Q: Which surface of the target, ribulose-phosphate 3-epimerase from a Chloroflexota bacterium, does this minibinder cover?

Target: MLNNTQSIKIAPSILAADFAQLGKQVKEATESGADSIHIDVMDGHFVPNISIGSMIVPSIRSWSDLPFEIHMMVSEPDKYIKDFVDAGANIITIHIELPKIYIEQLTTKNNLELKPYCN

Starting binder: MTRMEIIRQLLQAYYDEYGDEIIVKLMLDDGNGRAVEESLALRLDEDGRPIYPLSVRRFDNGRPTDLTREATVTDPADLDRIADELIAELLAEN

A: It covers an exposed strand, Ile91 to Leu98, and the helices on either side. The binder's first strand pairs with that strand, while its first helix meets the target around Val85 and its second around Leu106. All structures and binding effects here are computed, and none has been checked by experiment.

Q: What happens when the binder takes R3Y and L10F in its first helix and L28R in its first strand?

A: The design is predicted to bind more weakly and is set aside. Binder Arg3 originally hydrogen-bonds to target Tyr102, Leu10 grazes target Ile81, and Leu28 rests on target Leu98. The variant cannot be placed reliably, so the cause is unclear.

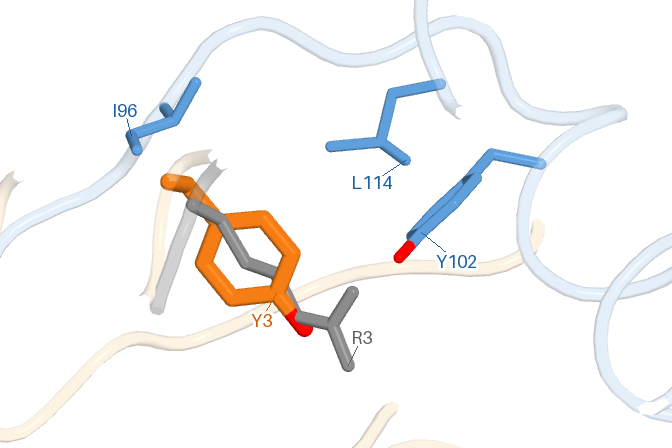
R3Y overlaid on the earlier pose near Ile96, Tyr102 and Leu114, with the old side chain gray, the new orange and target residues blue. Only one of the repeated predictions is pictured each time, with dashes for its possible hydrogen bonds; the text counts only contacts that most of the models share.

Q: And R3Y with I23V and R34E?

A: Predicted binding is about the same, so the starting design stays. Binder Val23 keeps the backbone hydrogen bonds to target Asn90 and Ile92. The binder shifts, its Tyr3 gives up target Tyr102, and its Glu34 finds no lasting partner.

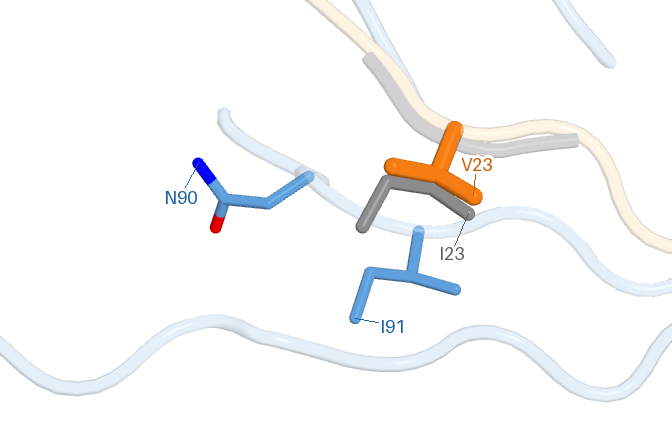
I23V beside target Asn90 and Ile91.

Q: What about L26I, in the first strand?

A: The modelled interface is essentially unchanged, and the replacement is not kept. Binder Leu26 lies against target Ile94 and Ile96, but the variant's placement is too uncertain to show what isoleucine does there.

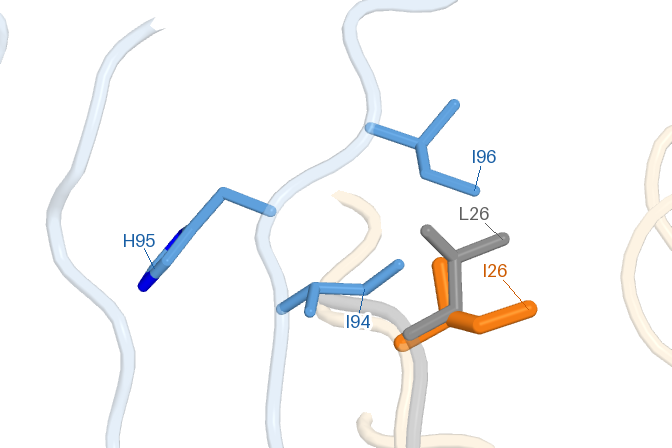
L26I with target Ile94, His95 and Ile96.

Q: How does N32Y, in a loop, fare?

A: It leaves predicted binding much as it is and is dropped. Binder Asn32 only brushes target Lys100, and tyrosine makes no consistent contact.

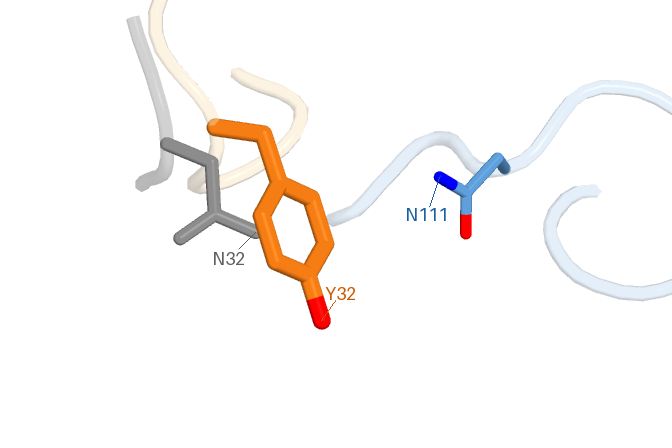
N32Y near target Asn111, with the old binder overlaid on the new pose.

Q: And L10M?

A: No real change in binding is expected, so leucine stays. The flexible methionine packs more fully against target Ile81, but that apparently adds little.

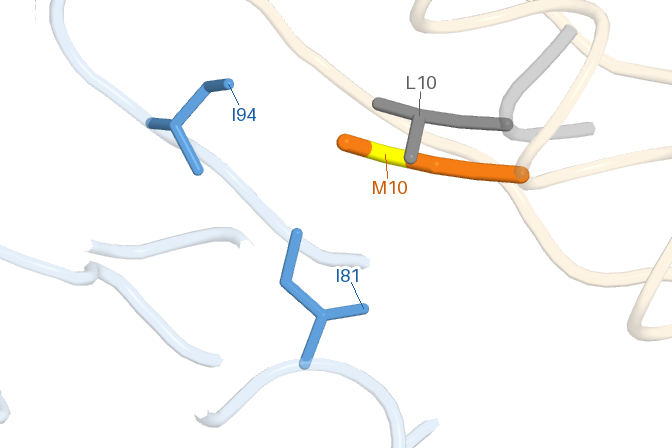
L10M with target Ile81 and Ile94.

Q: What do I6F, I22L and D30A do together?

A: The modelled interface improves, making this the best design so far, and all three carry forward. The binder shifts, and its Phe6, in the first helix, reaches target Asp78 where isoleucine had no regular contact. Its loop residue Leu22 keeps target Val85 and adds Ile92, while its strand residue Ala30 rests on target Ile103 as aspartate did. Better hydrophobic packing may explain the gain, though the credit cannot be divided here.

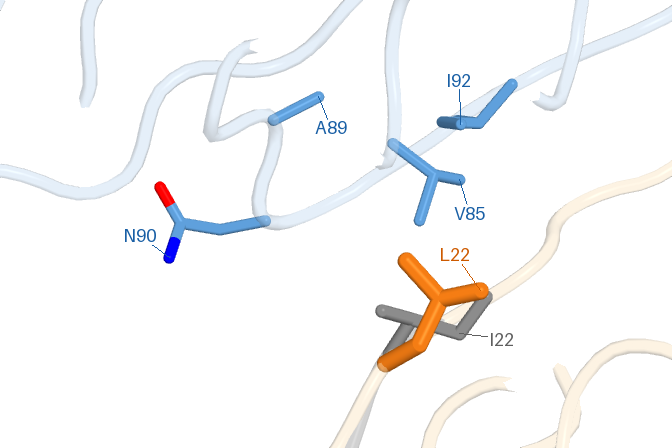
I22L among target Val85, Ala89, Asn90 and Ile92.

Q: What about Y18M, L22Y and L91K, the last in the second helix?

A: A much weaker binder is expected, and the design is dropped. Methionine cannot make binder Tyr18's hydrogen bond to target Asp86, tyrosine may crowd target Val85 and Ile92, and lysine brings charge where leucine meets target Thr107. Without a dependable pose, these remain guesses.

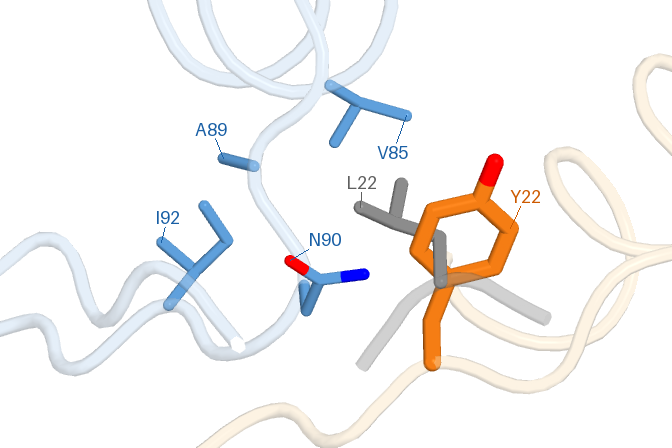
L22Y with target Val85, Ala89, Asn90 and Ile92.

Q: And L91R alone?

A: It is predicted to impair binding, so leucine stays. Arginine loses the contact with target Thr107, and the binder shifts, giving up hydrogen bonds to target Tyr102 and packing on Leu98. A nonpolar side chain seems to suit this position better.

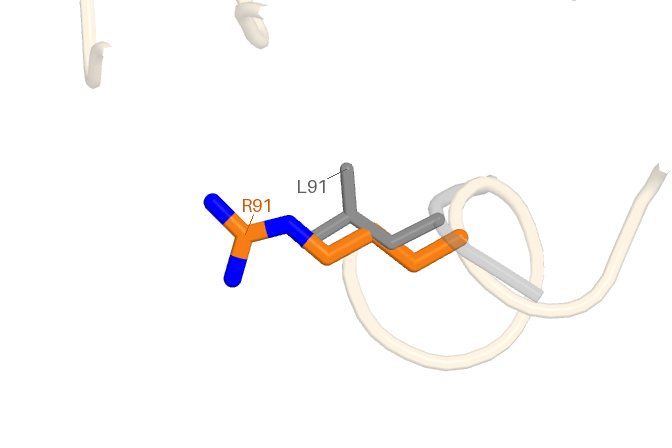
L91R, with the old binder overlaid on the new pose and no target residue close enough to draw.

Q: How does a design with L10F, L22P and A88V do?

A: The modelled interface deteriorates sharply, and none is kept. Binder Leu10 and Leu22 previously cover target Ile81, Val85 and Ile92, while binder Ala88 just reaches target Leu106. Proline could distort the loop and the larger residues could crowd, but no trustworthy pose emerges.

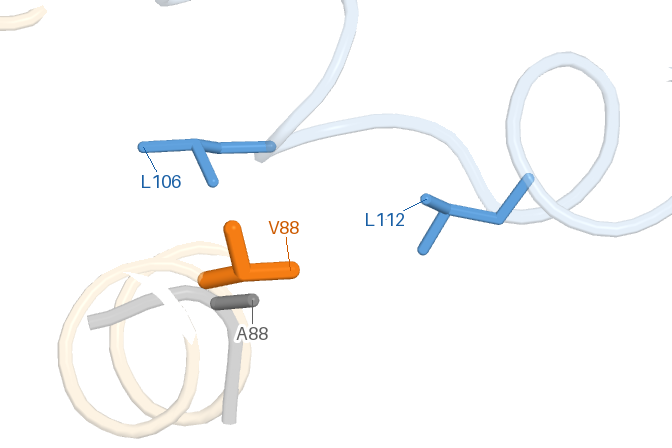
A88V overlaid on the earlier pose near target Leu106 and Leu112.

Q: What about L10Y, D29T and D84E?

A: This design is expected to be a weaker binder and is set aside. Binder Tyr10 still meets target Ile81, and Thr29, like aspartate, only skims the target. In the second helix, the longer Glu84 touches target Tyr102 and Leu106 but lacks aspartate's hydrogen bond to Tyr102. The binder also shifts, and its Phe6 leaves target Asp78.

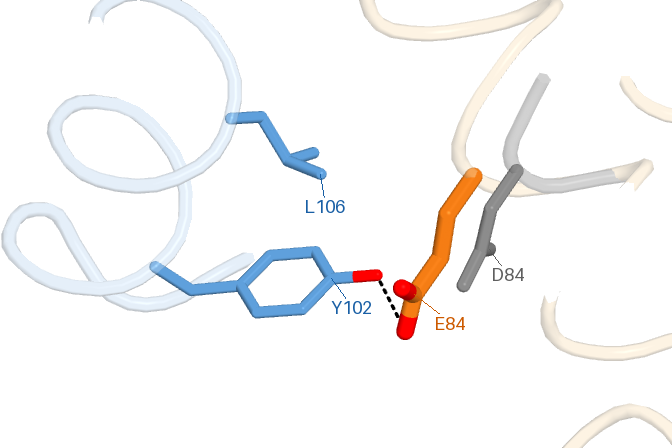
D84E beside target Tyr102 and Leu106.

Q: And L22Y with K25P and M substituted at position 28, L28M?

A: They are predicted to impair binding severely and are discarded. Binder Lys25 pairs its backbone with target Ile92 and Ile94, and proline lacks the amide hydrogen for such pairing. Packing by the binder's two leucines may suffer too, but the variant's position is too doubtful to tell.

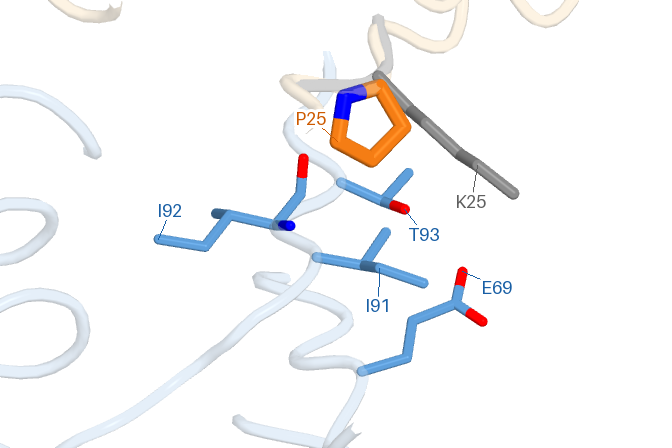
K25P overlaid on the earlier pose near target Glu69, Ile91, Ile92 and Thr93.

Q: What comes of Y14F, K25R and D29E?

A: The modelled interface is about as good as before, so the best design so far stands. Binder Phe14 keeps target Val85. Binder Arg25 preserves the strand pairing but loses lysine's salt bridge to target Glu69, while binder Glu29 hydrogen-bonds to target His95 and pairs with Ile96 and Leu98. Gains and losses may cancel.

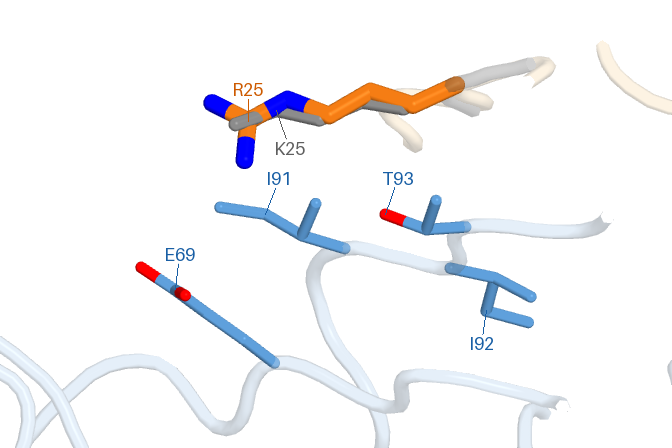
K25R with target Glu69, Ile91, Ile92 and Thr93.

Q: And Y14A, V24E and D29W?

A: Predicted binding is far weaker, and the design is dropped. Alanine removes the ring that covers target Val85, glutamate puts charge near target Ile92, and tryptophan adds bulk near target Ile96. Any could matter, since the model settles on no clear arrangement.

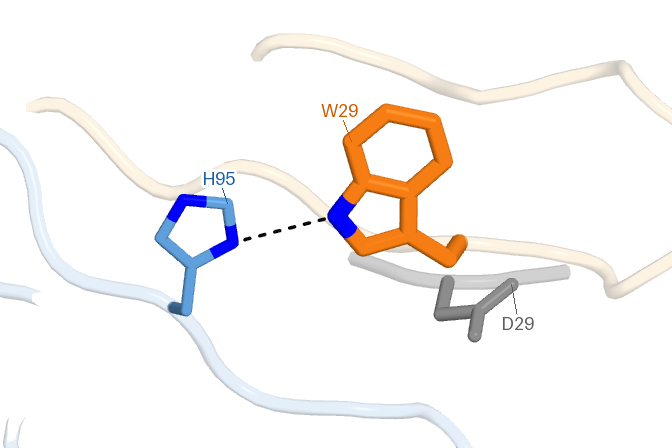
D29W near target His95.

Q: What does L26I do in the present background?

A: Here it is predicted to improve binding and joins the best design so far. Isoleucine packs on target Ile94 and Ile96 just as leucine does, and binder Ala88 now settles against target Leu106, although binder Asp29 nears the like-charged target Glu97. Isoleucine's branched shape favors strands, which may help. Its earlier neutral result, though uncertain, suggests that the benefit depends on context.

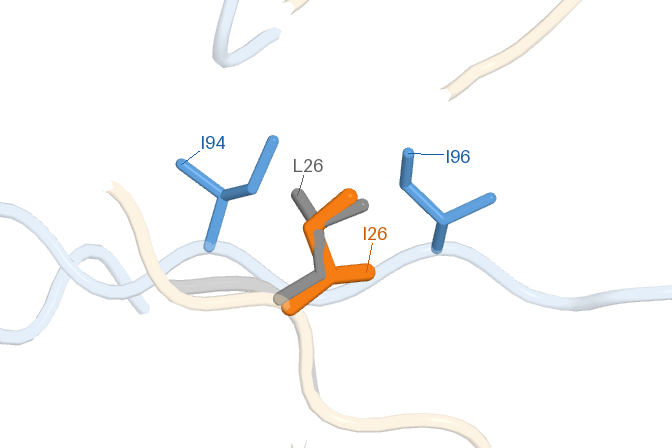
L26I against target Ile94 and Ile96.

Q: What about D84M?

A: The modelled interface deteriorates, so aspartate stays. Methionine still touches target Tyr102 but cannot match the hydrogen bond, and both it and binder Ile87 lose target Leu106. A short hydrogen-bond acceptor seems to fit better.

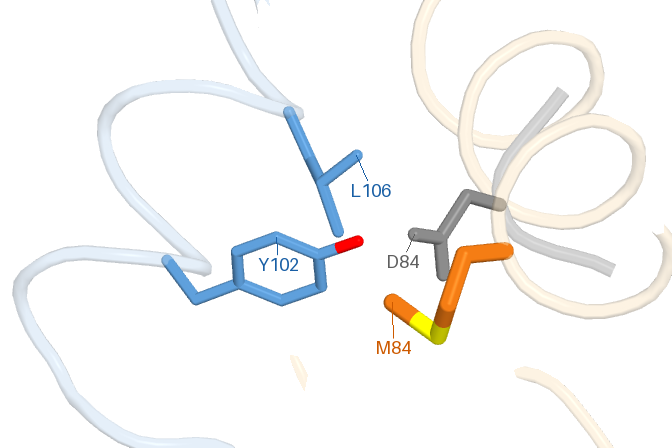
D84M with target Tyr102 and Leu106.

Q: And I23M, I87N and L91D?

A: This design is expected to be a far weaker binder and is not kept. Binder Met23 retains isoleucine's contacts, but the polar Asn87 and Asp91 lose target Leu106 and Thr107. The binder shifts and also releases target Ile92 and Leu98 from side-chain packing. Losing the second helix's nonpolar face is a plausible cause.

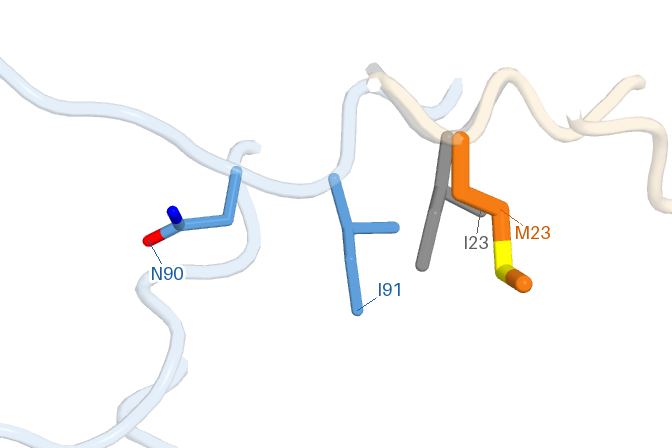
I23M near target Asn90 and Ile91, with the old binder overlaid on the new pose.

Q: What does L22I, a return to the starting residue, do?

A: It is predicted to impair binding greatly, so leucine stays. Isoleucine holds target Val85 but loses Ile92, and new polar contacts from binder Glu17 and Tyr18 to target Lys82 do not compensate. Leucine branches farther from the backbone, which probably lets it reach both residues.

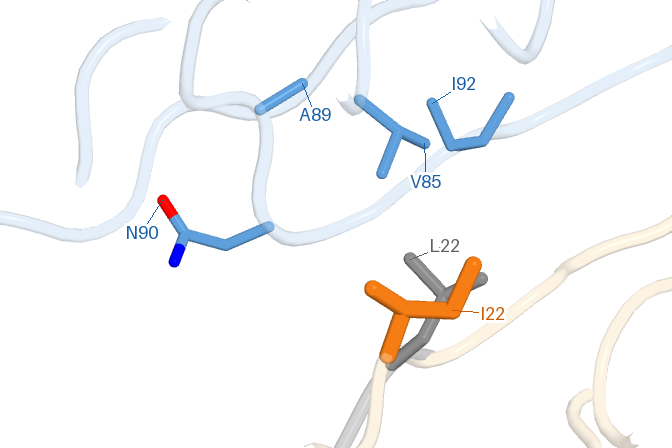
L22I among target Val85, Ala89, Asn90 and Ile92.

Q: How about E17H, K25Y and L91F?

A: A stronger binder is expected, and all three enter the best design so far. Binder His17, like glutamate, has no steady partner, and Tyr25 keeps lysine's backbone pairing and packing on target Ile91 and Thr93. Binder Phe91 lies on target Ile103, where leucine only grazed Thr107, and binder Leu10 gains target Lys82 and Val85. Added nonpolar contact may help, but no replacement is isolated.

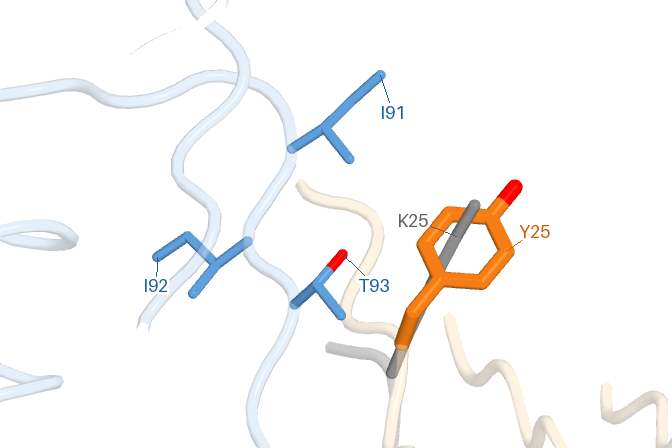
K25Y over target Ile91, Ile92 and Thr93.

Q: And M27E, in the first strand?

A: The modelled interface deteriorates greatly, so methionine stays. Glutamate keeps the backbone bonds to target Ile94 and Ile96, still touches His95 and adds Thr93, while the binder's first helix loses some packing. The contacts hardly explain so large a drop; partly burying a charge may be the cost.

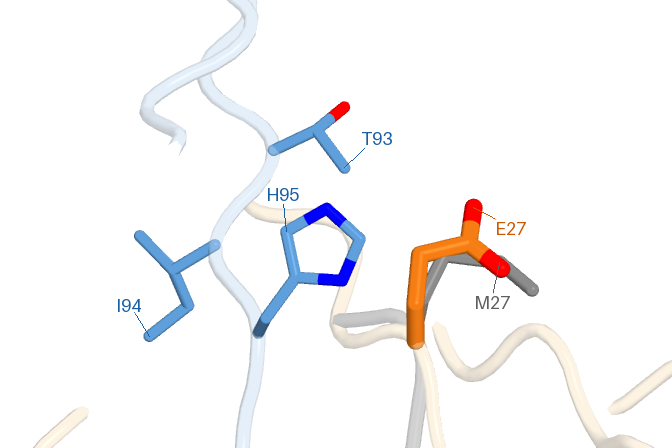
M27E with target Thr93, Ile94 and His95.

Q: Which design is best overall?

A: The one carrying I6F, E17H, I22L, K25Y, L26I, D30A and L91F. It is predicted to bind far better than the starting design, and its interface is modelled with confidence.

Final binder: MTRMEFIRQLLQAYYDHYGDELIVYIMLDAGNGRAVEESLALRLDEDGRPIYPLSVRRFDNGRPTDLTREATVTDPADLDRIADELIAELFAEN

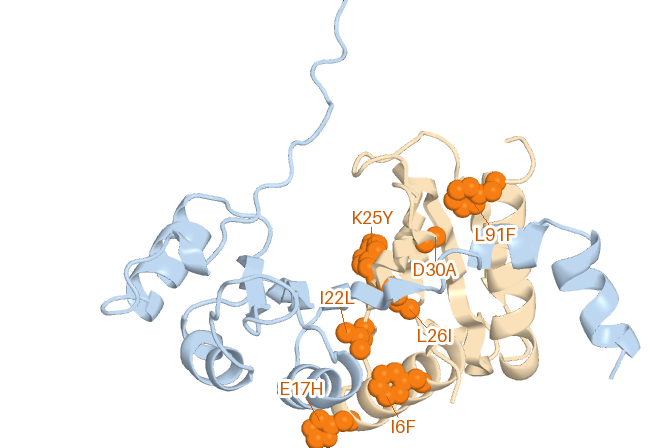
The whole final complex, with the target pale blue, the binder pale orange and side chains that differ from the start as orange spheres.

Q: What does this target want from a binder?

A: The predictions favor a strand whose residues 23, 25, 27 and 29 pair with the target's backbone from Asn90 to Leu98, with hydrophobic packing on both sides. On the binder, that means leucine at 22 reaching target Ile92, isoleucine at 26 on target Ile94 and Ile96, and uncharged methionine at 27 over target His95.

In the best model, binder Phe6, Leu10 and Tyr14 cover target Ile81 and Val85, while binder Ile87, Ala88 and Phe91 cover target Leu106 and Ile103. Binder Asp84 supplies a hydrogen bond to target Tyr102.

The predictions disfavor isoleucine at binder position 22, glutamate at 27, methionine at 84 and arginine at 91. Proline in or just before the pairing strand and polar residues on the second helix's contact face also look risky, though that evidence comes largely from combined replacements.